Biochemist: A greasy methionine sits just ahead of a glycine and two aspartates in a loop of our target, the sensor protein CitS from Halalkalibacterium halodurans.

The target sequence is: AQTHEFSNKLNTISGFLQLGKIDEAVDFIQKERKIQQEWIHFFIERVNDPTVSAVLLGKISQAQELGIDVDIDPSSQLLTPLQERQQELLVTMIGNLLENAFDALLASGIENKKIYISFTDMGDDFIFEVEDNGPGIPPQLMESIFEEGFSTKEGTHRGFGLALVKKAVHELGGAIFLEEGELGGACFVLTIPKHE

The starting antibody Fv is: VH: EVQLVESGGGLVQPGGSLRLSCAASGFTFSSYAIHWVRQAPGKGLEWVARISWSGGYTRYADSVKGRFTISADTSKNTAYLQMNSLRAEDTAVYYCARGGFRYPLDYWGQGTLVTVSS VL: DIQMTQSPSSLSASVGDRVTITCRASQSIYSYVAWYQQKPGKAPKLLIYAASSLQSGVPSRFSGSRSGTDFTLTISSLQPEDFATYYCQQYYSWPLTFGQGTKVEIK

Co-folded model of the target and the binder:
Amino acid sequence: AQTHEFSNKLNTISGFLQLGKIDEAVDFIQKERKIQQEWIHFFIERVNDPTVSAVLLGKISQAQELGIDVDIDPSSQLLTPLQERQQELLVTMIGNLLENAFDALLASGIENKKIYISFTDMGDDFIFEVEDNGPGIPPQLMESIFEEGFSTKEGTHRGFGLALVKKAVHELGGAIFLEEGELGGACFVLTIPKHE
Amino acid sequence: EVQLVESGGGLVQPGGSLRLSCAASGFTFSSYAIHWVRQAPGKGLEWVARISWSGGYTRYADSVKGRFTISADTSKNTAYLQMNSLRAEDTAVYYCARGGFRYPLDYWGQGTLVTVSS
Amino acid sequence: DIQMTQSPSSLSASVGDRVTITCRASQSIYSYVAWYQQKPGKAPKLLIYAASSLQSGVPSRFSGSRSGTDFTLTISSLQPEDFATYYCQQYYSWPLTFGQGTKVEIK
């Protein structure tokens, strides 16, 4: 139910932006998500895909409700047009990576929870990064976190998020991997070739 | 028109301090990162530091870490490089540039000369 | 740190010549390479980003290419105003690093 309502709100925001109705999109977002106007203007200037913009704004609003501080690298941009399949899968991948970061931070004892996002189209590949200041990935789990059905013995968590991201990015000819980040937590990097 | 103007360079003794400014115009400062890049006389280019908007995310080259501090005042559209414990090898022209991680340095200022000499 | 090894360190060429400058990265950086032109006493100017994309306002005689970790800047027909030092730069990973530069002299 929450997923369907979220999708409907994304479609509404995307629709306003596609029609060039910037004031209506801003008004809707402010009334529904309590997102600061500075974020809305950033995405209008830096992201040319309304659906990707809507997912990112929705996740920033969700992070604020969860007490998680989100920063986006100001040089981030996604101005190169996405094909329909790239858009569909990128939206799914962004959502799952951010939810993974939320889950890791909420399970931690870290007081100042932080996520850093960067993305770029300034190369032959689209690159999208999500970094948190959480506990990171234990070395013994680093090879298995992308396996379908992965979960800890203690949890009943469904192990679909990162496996779904891996499947989606490979369909686009790209890759996902884990890097060492500045914040001390996990840093997931997606690379997606622009060609095709 | 995108412009970046550095100021604050000059002659300083080893161990001294100097603060450089980078005034930006023609773009929304908070939508980009500002970098400092230096060039010693007759030498190549060396990246020094960068700051993201709001000043919350900074990076430094190992050669300056602990001695230099980058900051920004978005209300003045200006970035700063505070240089402490200066050494002779810090002598260079210092450029500020607009860019970011995985984003090229697309606009550069004219540079300001810092000379560290006894 | 990712090392960018640039060659040659200098070259001389005549107006109209085709000039090629190469740069090798010490590890994979995908296409996250920029090329800059620097004239004496001036700041660097971005020419090429993403290994092969031409920056706005840069003449079409400049081009870039990638083969694995090898990157090339080409000037198809050298002009008198192309006298300068050229730098490659990777912007994939911290710290950002530059090649040592190539000085192009016009005969």

Structural biologist: All structures and outcomes here are computed rather than measured. Numbering is sequential along each chain; binder residues are marked heavy or light, and the rest belong to CitS.

Biochemist: The starting design, our reference, has no reliable pose to read contacts from. Is heavy p.Ser31Asn with light p.Ala50Lys and p.Gln55Glu an upgrade?

Structural biologist: No, a predicted sidegrade. The antibody still finds no definite place on CitS.

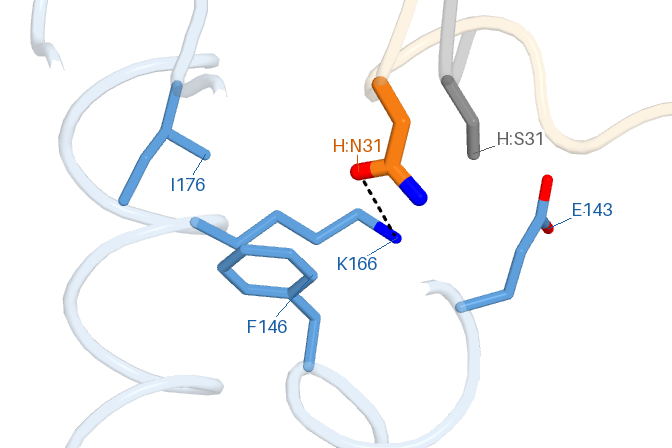
Heavy p.Ser31Asn (old side chain gray, new orange) is shown near target Glu143, Phe146 and Lys166 (blue), with the old binder overlaid on the new pose. Dashes in these pictures mark polar contacts in a single prediction; a bond that most other predictions lack is treated as absent in the text.

Biochemist: Is heavy p.Ser31Asn and p.Gly56Lys with light p.Gln55Glu predicted to bind more strongly?

Structural biologist: No, it appears comparably poor, and the pose remains uncertain.

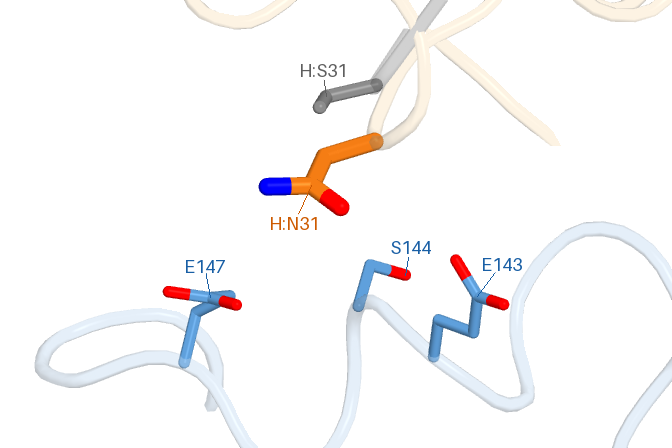
Heavy p.Ser31Asn is shown near target Glu143, Ser144 and Glu147, with the old binder overlaid on the new pose.

Biochemist: Would heavy p.Ser31Asn and p.Ser52Tyr strengthen the grip?

Structural biologist: No, predicted binding stays roughly where it is, without trustworthy contacts.

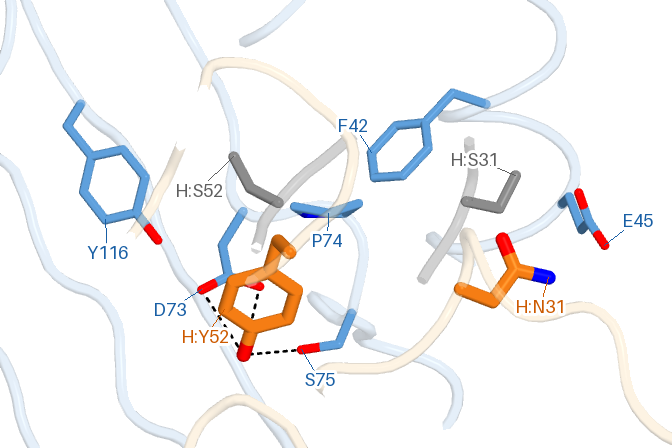
Heavy p.Ser52Tyr and p.Ser31Asn are shown with target Phe42, Asp73, Pro74 and Tyr116.

Biochemist: Do heavy p.Ser31Asp and p.Ala33His, both in CDR-H1, improve on the reference?

Structural biologist: Yes, a large predicted improvement, making this the reference. Heavy Asp31 forms a salt bridge with Arg46, while heavy His33 rests against Asp73 and hydrogen-bonds to it. These complementary polar pairs plausibly settle the pose, though neither substitution is tested alone.

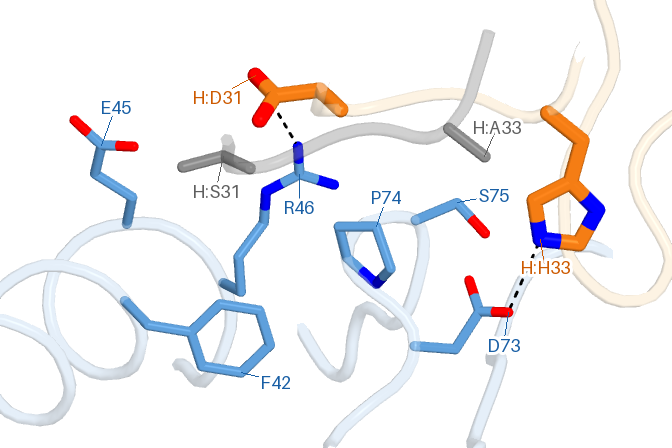
Heavy p.Ser31Asp and p.Ala33His are shown with target Arg46, Asp73, Pro74 and Ser75.

Biochemist: Light Ser53, in CDR-L2, makes no lasting contact. Is light p.Ser53Lys an upgrade?

Structural biologist: No, more of a sidegrade in the prediction. The lysine hydrogen-bonds to the Met122 backbone and other hydrogen bonds appear, but heavy Arg102 loses its salt bridge to Glu179, perhaps cancelling the gains.

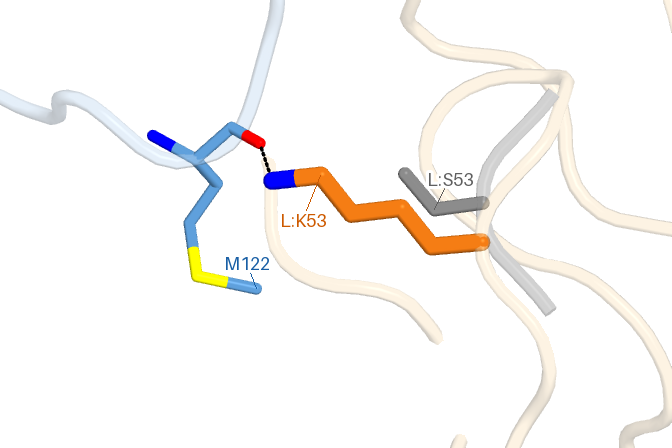
Light p.Ser53Lys is shown with target Met122.

Biochemist: Heavy Trp53, in CDR-H2, also lacks a consistent partner. Is heavy p.Trp53Pro predicted to bind more strongly?

Structural biologist: No, it appears comparable. Proline finds no partner either, and contacts elsewhere come and go, suggesting that this side chain contributes little.

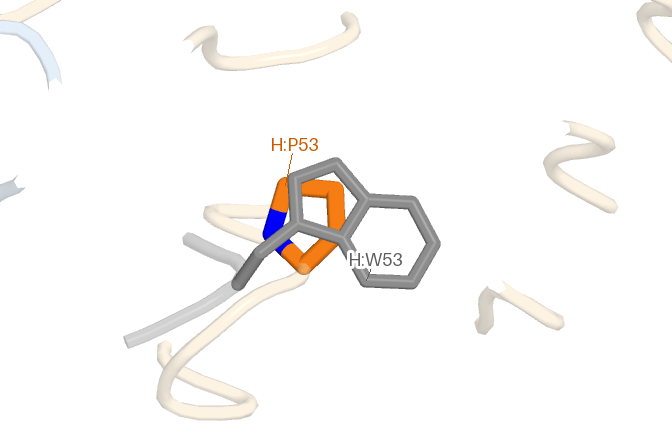
Heavy p.Trp53Pro is shown with no target residue close enough to draw.

Biochemist: Heavy Asp31 pairs with Arg46. Heavy Tyr57 hydrogen-bonds to Asp71 and lies against Tyr116, Glu182 and Leu183, while light Tyr92 covers Ile127. Would heavy p.Asp31Ile and p.Tyr57Ile with light p.Tyr92Leu strengthen the grip?

Structural biologist: No, they greatly weaken the predicted grip. Heavy Ile31 meets Pro74 but forfeits the salt bridge, heavy Ile57 keeps only Tyr116 and Glu182, and light Leu92 just grazes Ile127. Aliphatic side chains probably cannot replace the charge pairing and broad aromatic faces, though the blame cannot be apportioned.

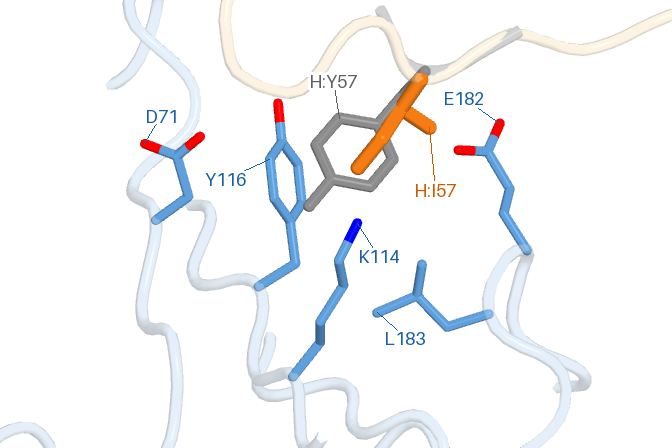
Heavy p.Tyr57Ile is shown with target Asp71, Tyr116, Glu182 and Leu183.

Biochemist: Heavy Gly55 only brushes Asp71. Heavy Phe101, in CDR-H3, lies across strand residues Ser118, Phe119, Thr120, Ile127 and Glu129, its backbone hydrogen-bonded to Ser75. Do heavy p.Gly55His and p.Phe101Tyr improve on the reference?

Structural biologist: Yes, a predicted improvement, and both are carried forward. Heavy His55 hydrogen-bonds to Asp71, as heavy Tyr57 stops doing so, and nestles against Tyr116. Heavy Tyr101 keeps most of the old contacts and adds a hydrogen bond to Glu129. Rings that donate hydrogen bonds seem suited to these acidic strands, although either substitution could dominate.

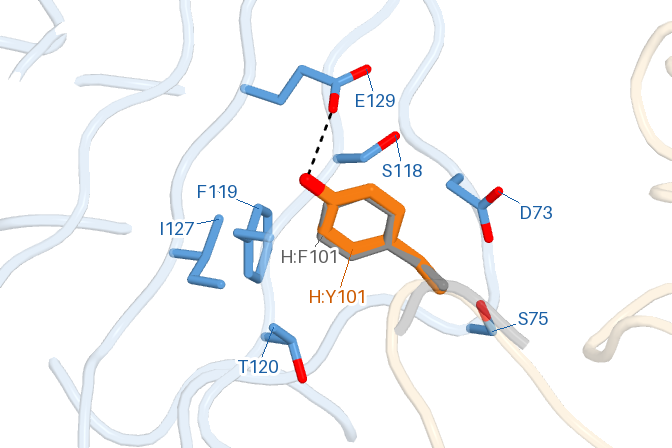
Heavy p.Phe101Tyr is shown with target Ser118, Phe119, Thr120, Ile127 and Glu129.

Biochemist: Heavy Tyr103 leans on Met122, and light Ser28 has no regular partner. Is heavy p.Tyr103Trp with light p.Ser28Arg an upgrade?

Structural biologist: No, a predicted downgrade. The tryptophan reaches Ser75, Gln77 and Met122 and hydrogen-bonds to Thr120, while the arginine skims Phe177. However, heavy Arg102 loses its hold on Thr120 and heavy His55 its packing against Asp71, which may outweigh those additions.

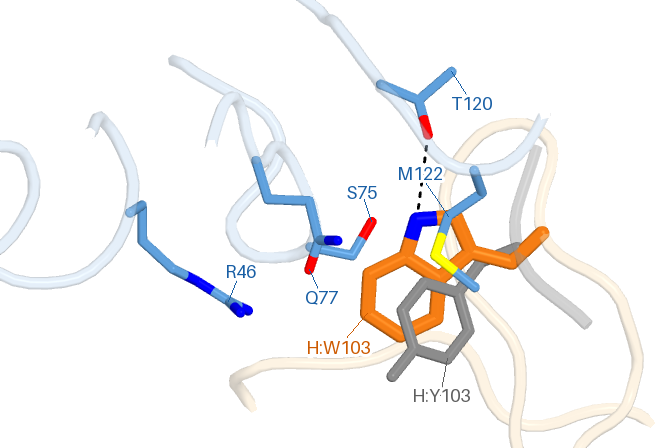
Heavy p.Tyr103Trp is shown with target Ser75, Gln77, Thr120 and Met122.

Biochemist: Light Gln55, like light Ser28, has no stable contact. Is light p.Ser28Arg with p.Gln55Glu predicted to bind more strongly?

Structural biologist: No, it appears comparable. Neither new side chain engages CitS, and gains and losses elsewhere seem to balance.

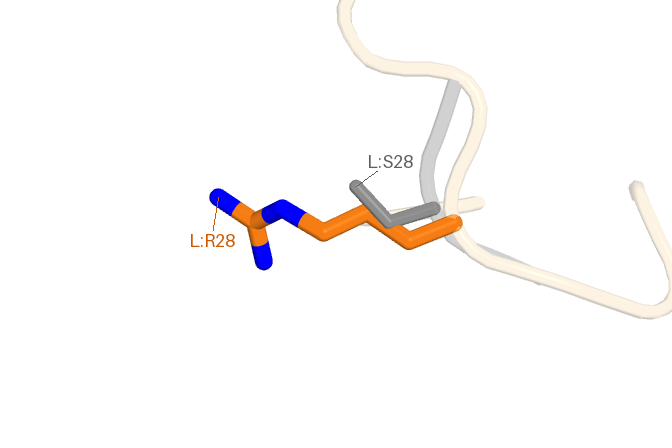
Light p.Ser28Arg is shown with no target residue within drawing distance.

Biochemist: Would heavy p.Tyr103Trp, at the Met122 contact, strengthen the grip alongside light p.Ser53His and p.Gln55Glu, at unengaged positions?

Structural biologist: No, predicted binding stays about level. The tryptophan lies against Gln77 and Met122, light His53 scarcely reaches Asp124, and light Glu55 remains unengaged. Heavy Arg102 loses its backbone hydrogen bond to Thr120, possibly offsetting the added packing.

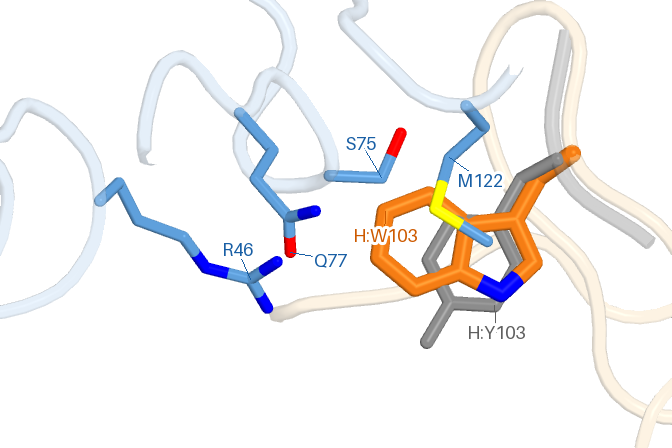
Heavy p.Tyr103Trp is shown with target Arg46, Ser75, Gln77 and Met122.

Biochemist: In CDR-L3, light Tyr91 hydrogen-bonds to the Met122 backbone, while light Leu96 has no persistent contact. Do light p.Tyr91His and p.Leu96Arg with heavy p.Tyr103Trp improve on the reference?

Structural biologist: Yes, a predicted improvement, and this becomes the reference. Heavy Trp103 rests on Ser75 and Met122, light His91 only brushes Met122, and light Arg96 finds no target partner. Light Ala50 now meets Met122, while light Tyr32 and heavy Arg59 hydrogen-bond to the backbones of Gly123 and Glu180, respectively. Repacking around the methionine may help, but the contacts do not clearly explain the gain: heavy Arg102 lets go of Thr120 here too.

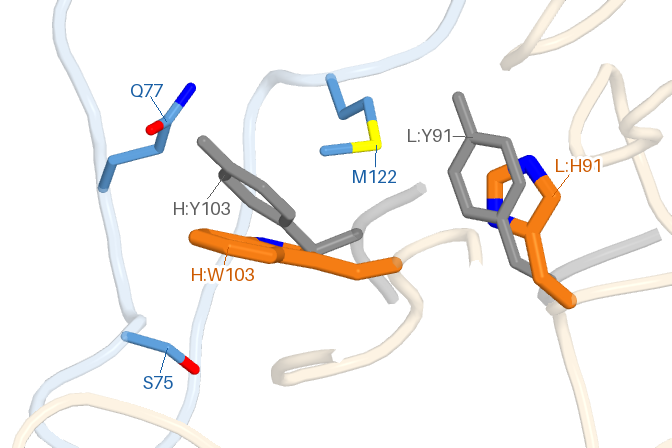
Heavy p.Tyr103Trp and light p.Tyr91His are shown with target Ser75, Gln77 and Met122.

Biochemist: Heavy Ser54 grazes Pro74. Is heavy p.Ser54Tyr an upgrade?

Structural biologist: No, a predicted sidegrade. The ring finds nothing to hold, and heavy His55 loses its hydrogen bond to Asp71, suggesting that bond alone is not decisive.

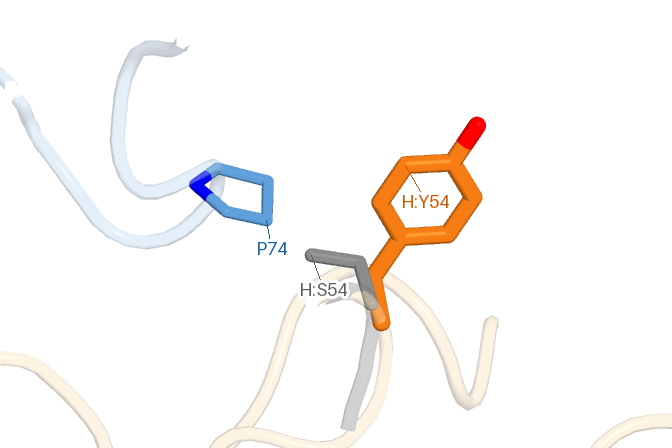
Heavy p.Ser54Tyr is shown with target Pro74.

Biochemist: Heavy Gly100, in CDR-H3, lightly touches Ser75. Is heavy p.Gly100Lys predicted to bind more strongly?

Structural biologist: No, it appears to bind far more weakly in the model. The antibody adopts a different pose, with the lysine just reaching Glu180. The loop may need glycine's small size or backbone freedom.

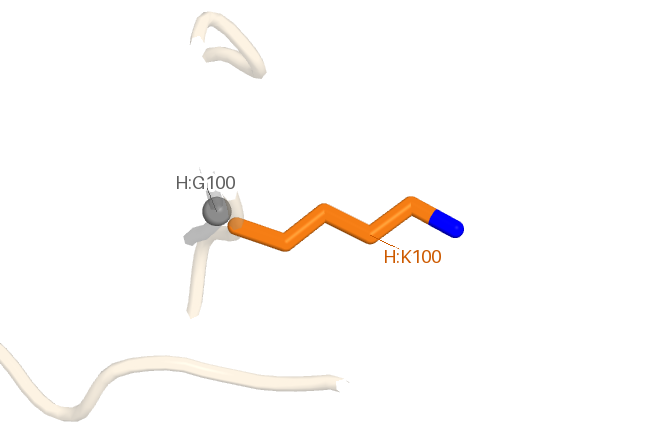
Heavy p.Gly100Lys is shown with the old binder overlaid on the new pose and no target residue close enough to draw.

Biochemist: Which design is best overall?

Structural biologist: The one carrying heavy p.Ser31Asp, p.Ala33His, p.Gly55His, p.Phe101Tyr and p.Tyr103Trp with light p.Tyr91His and p.Leu96Arg. It is predicted to be far better than the start, with a confidently modelled interface.

Its sequence is: VH: EVQLVESGGGLVQPGGSLRLSCAASGFTFSDYHIHWVRQAPGKGLEWVARISWSHGYTRYADSVKGRFTISADTSKNTAYLQMNSLRAEDTAVYYCARGGYRWPLDYWGQGTLVTVSS VL: DIQMTQSPSSLSASVGDRVTITCRASQSIYSYVAWYQQKPGKAPKLLIYAASSLQSGVPSRFSGSRSGTDFTLTISSLQPEDFATYYCQQHYSWPRTFGQGTKVEIK

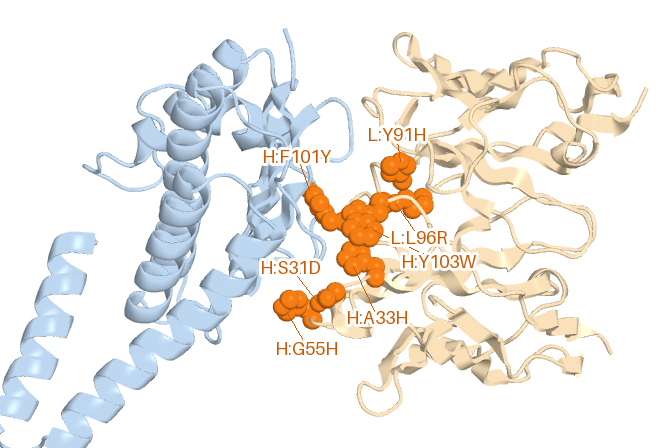
The final complex shows the target in pale blue and the binder in pale orange, with side chains that differ from the start as orange spheres.

Biochemist: So what does CitS want from a binder?

Structural biologist: The predictions favor hydrogen-bonding rings facing its carboxylates: heavy His33 at Asp73, heavy His55 at Asp71 and heavy Tyr101 at Glu129. Arginines supply the countercharge, with heavy Arg50 and Arg59 at Glu182 and heavy Arg102 at Glu129 and Glu179. Heavy Asp31 can pair with Arg46, although that bridge is not a steady feature of the final interface.

They also favor aromatic packing, with heavy Tyr57 over Tyr116 and Leu183, light Tyr30 against Asp125 and Thr191, and light Tyr32 and Tyr92 on Ile127. Met122 is surrounded by heavy Trp103 and Pro104 and light Tyr49 and Ala50, though the tryptophan comes out ahead only alongside light His91 and Arg96.

They argue against lysine in place of heavy Gly100, and against jointly trading heavy Asp31, heavy Tyr57 and light Tyr92 for aliphatic residues. Substitutions at the fringe, such as heavy positions 53 and 54 or light position 53, offer little predicted gain.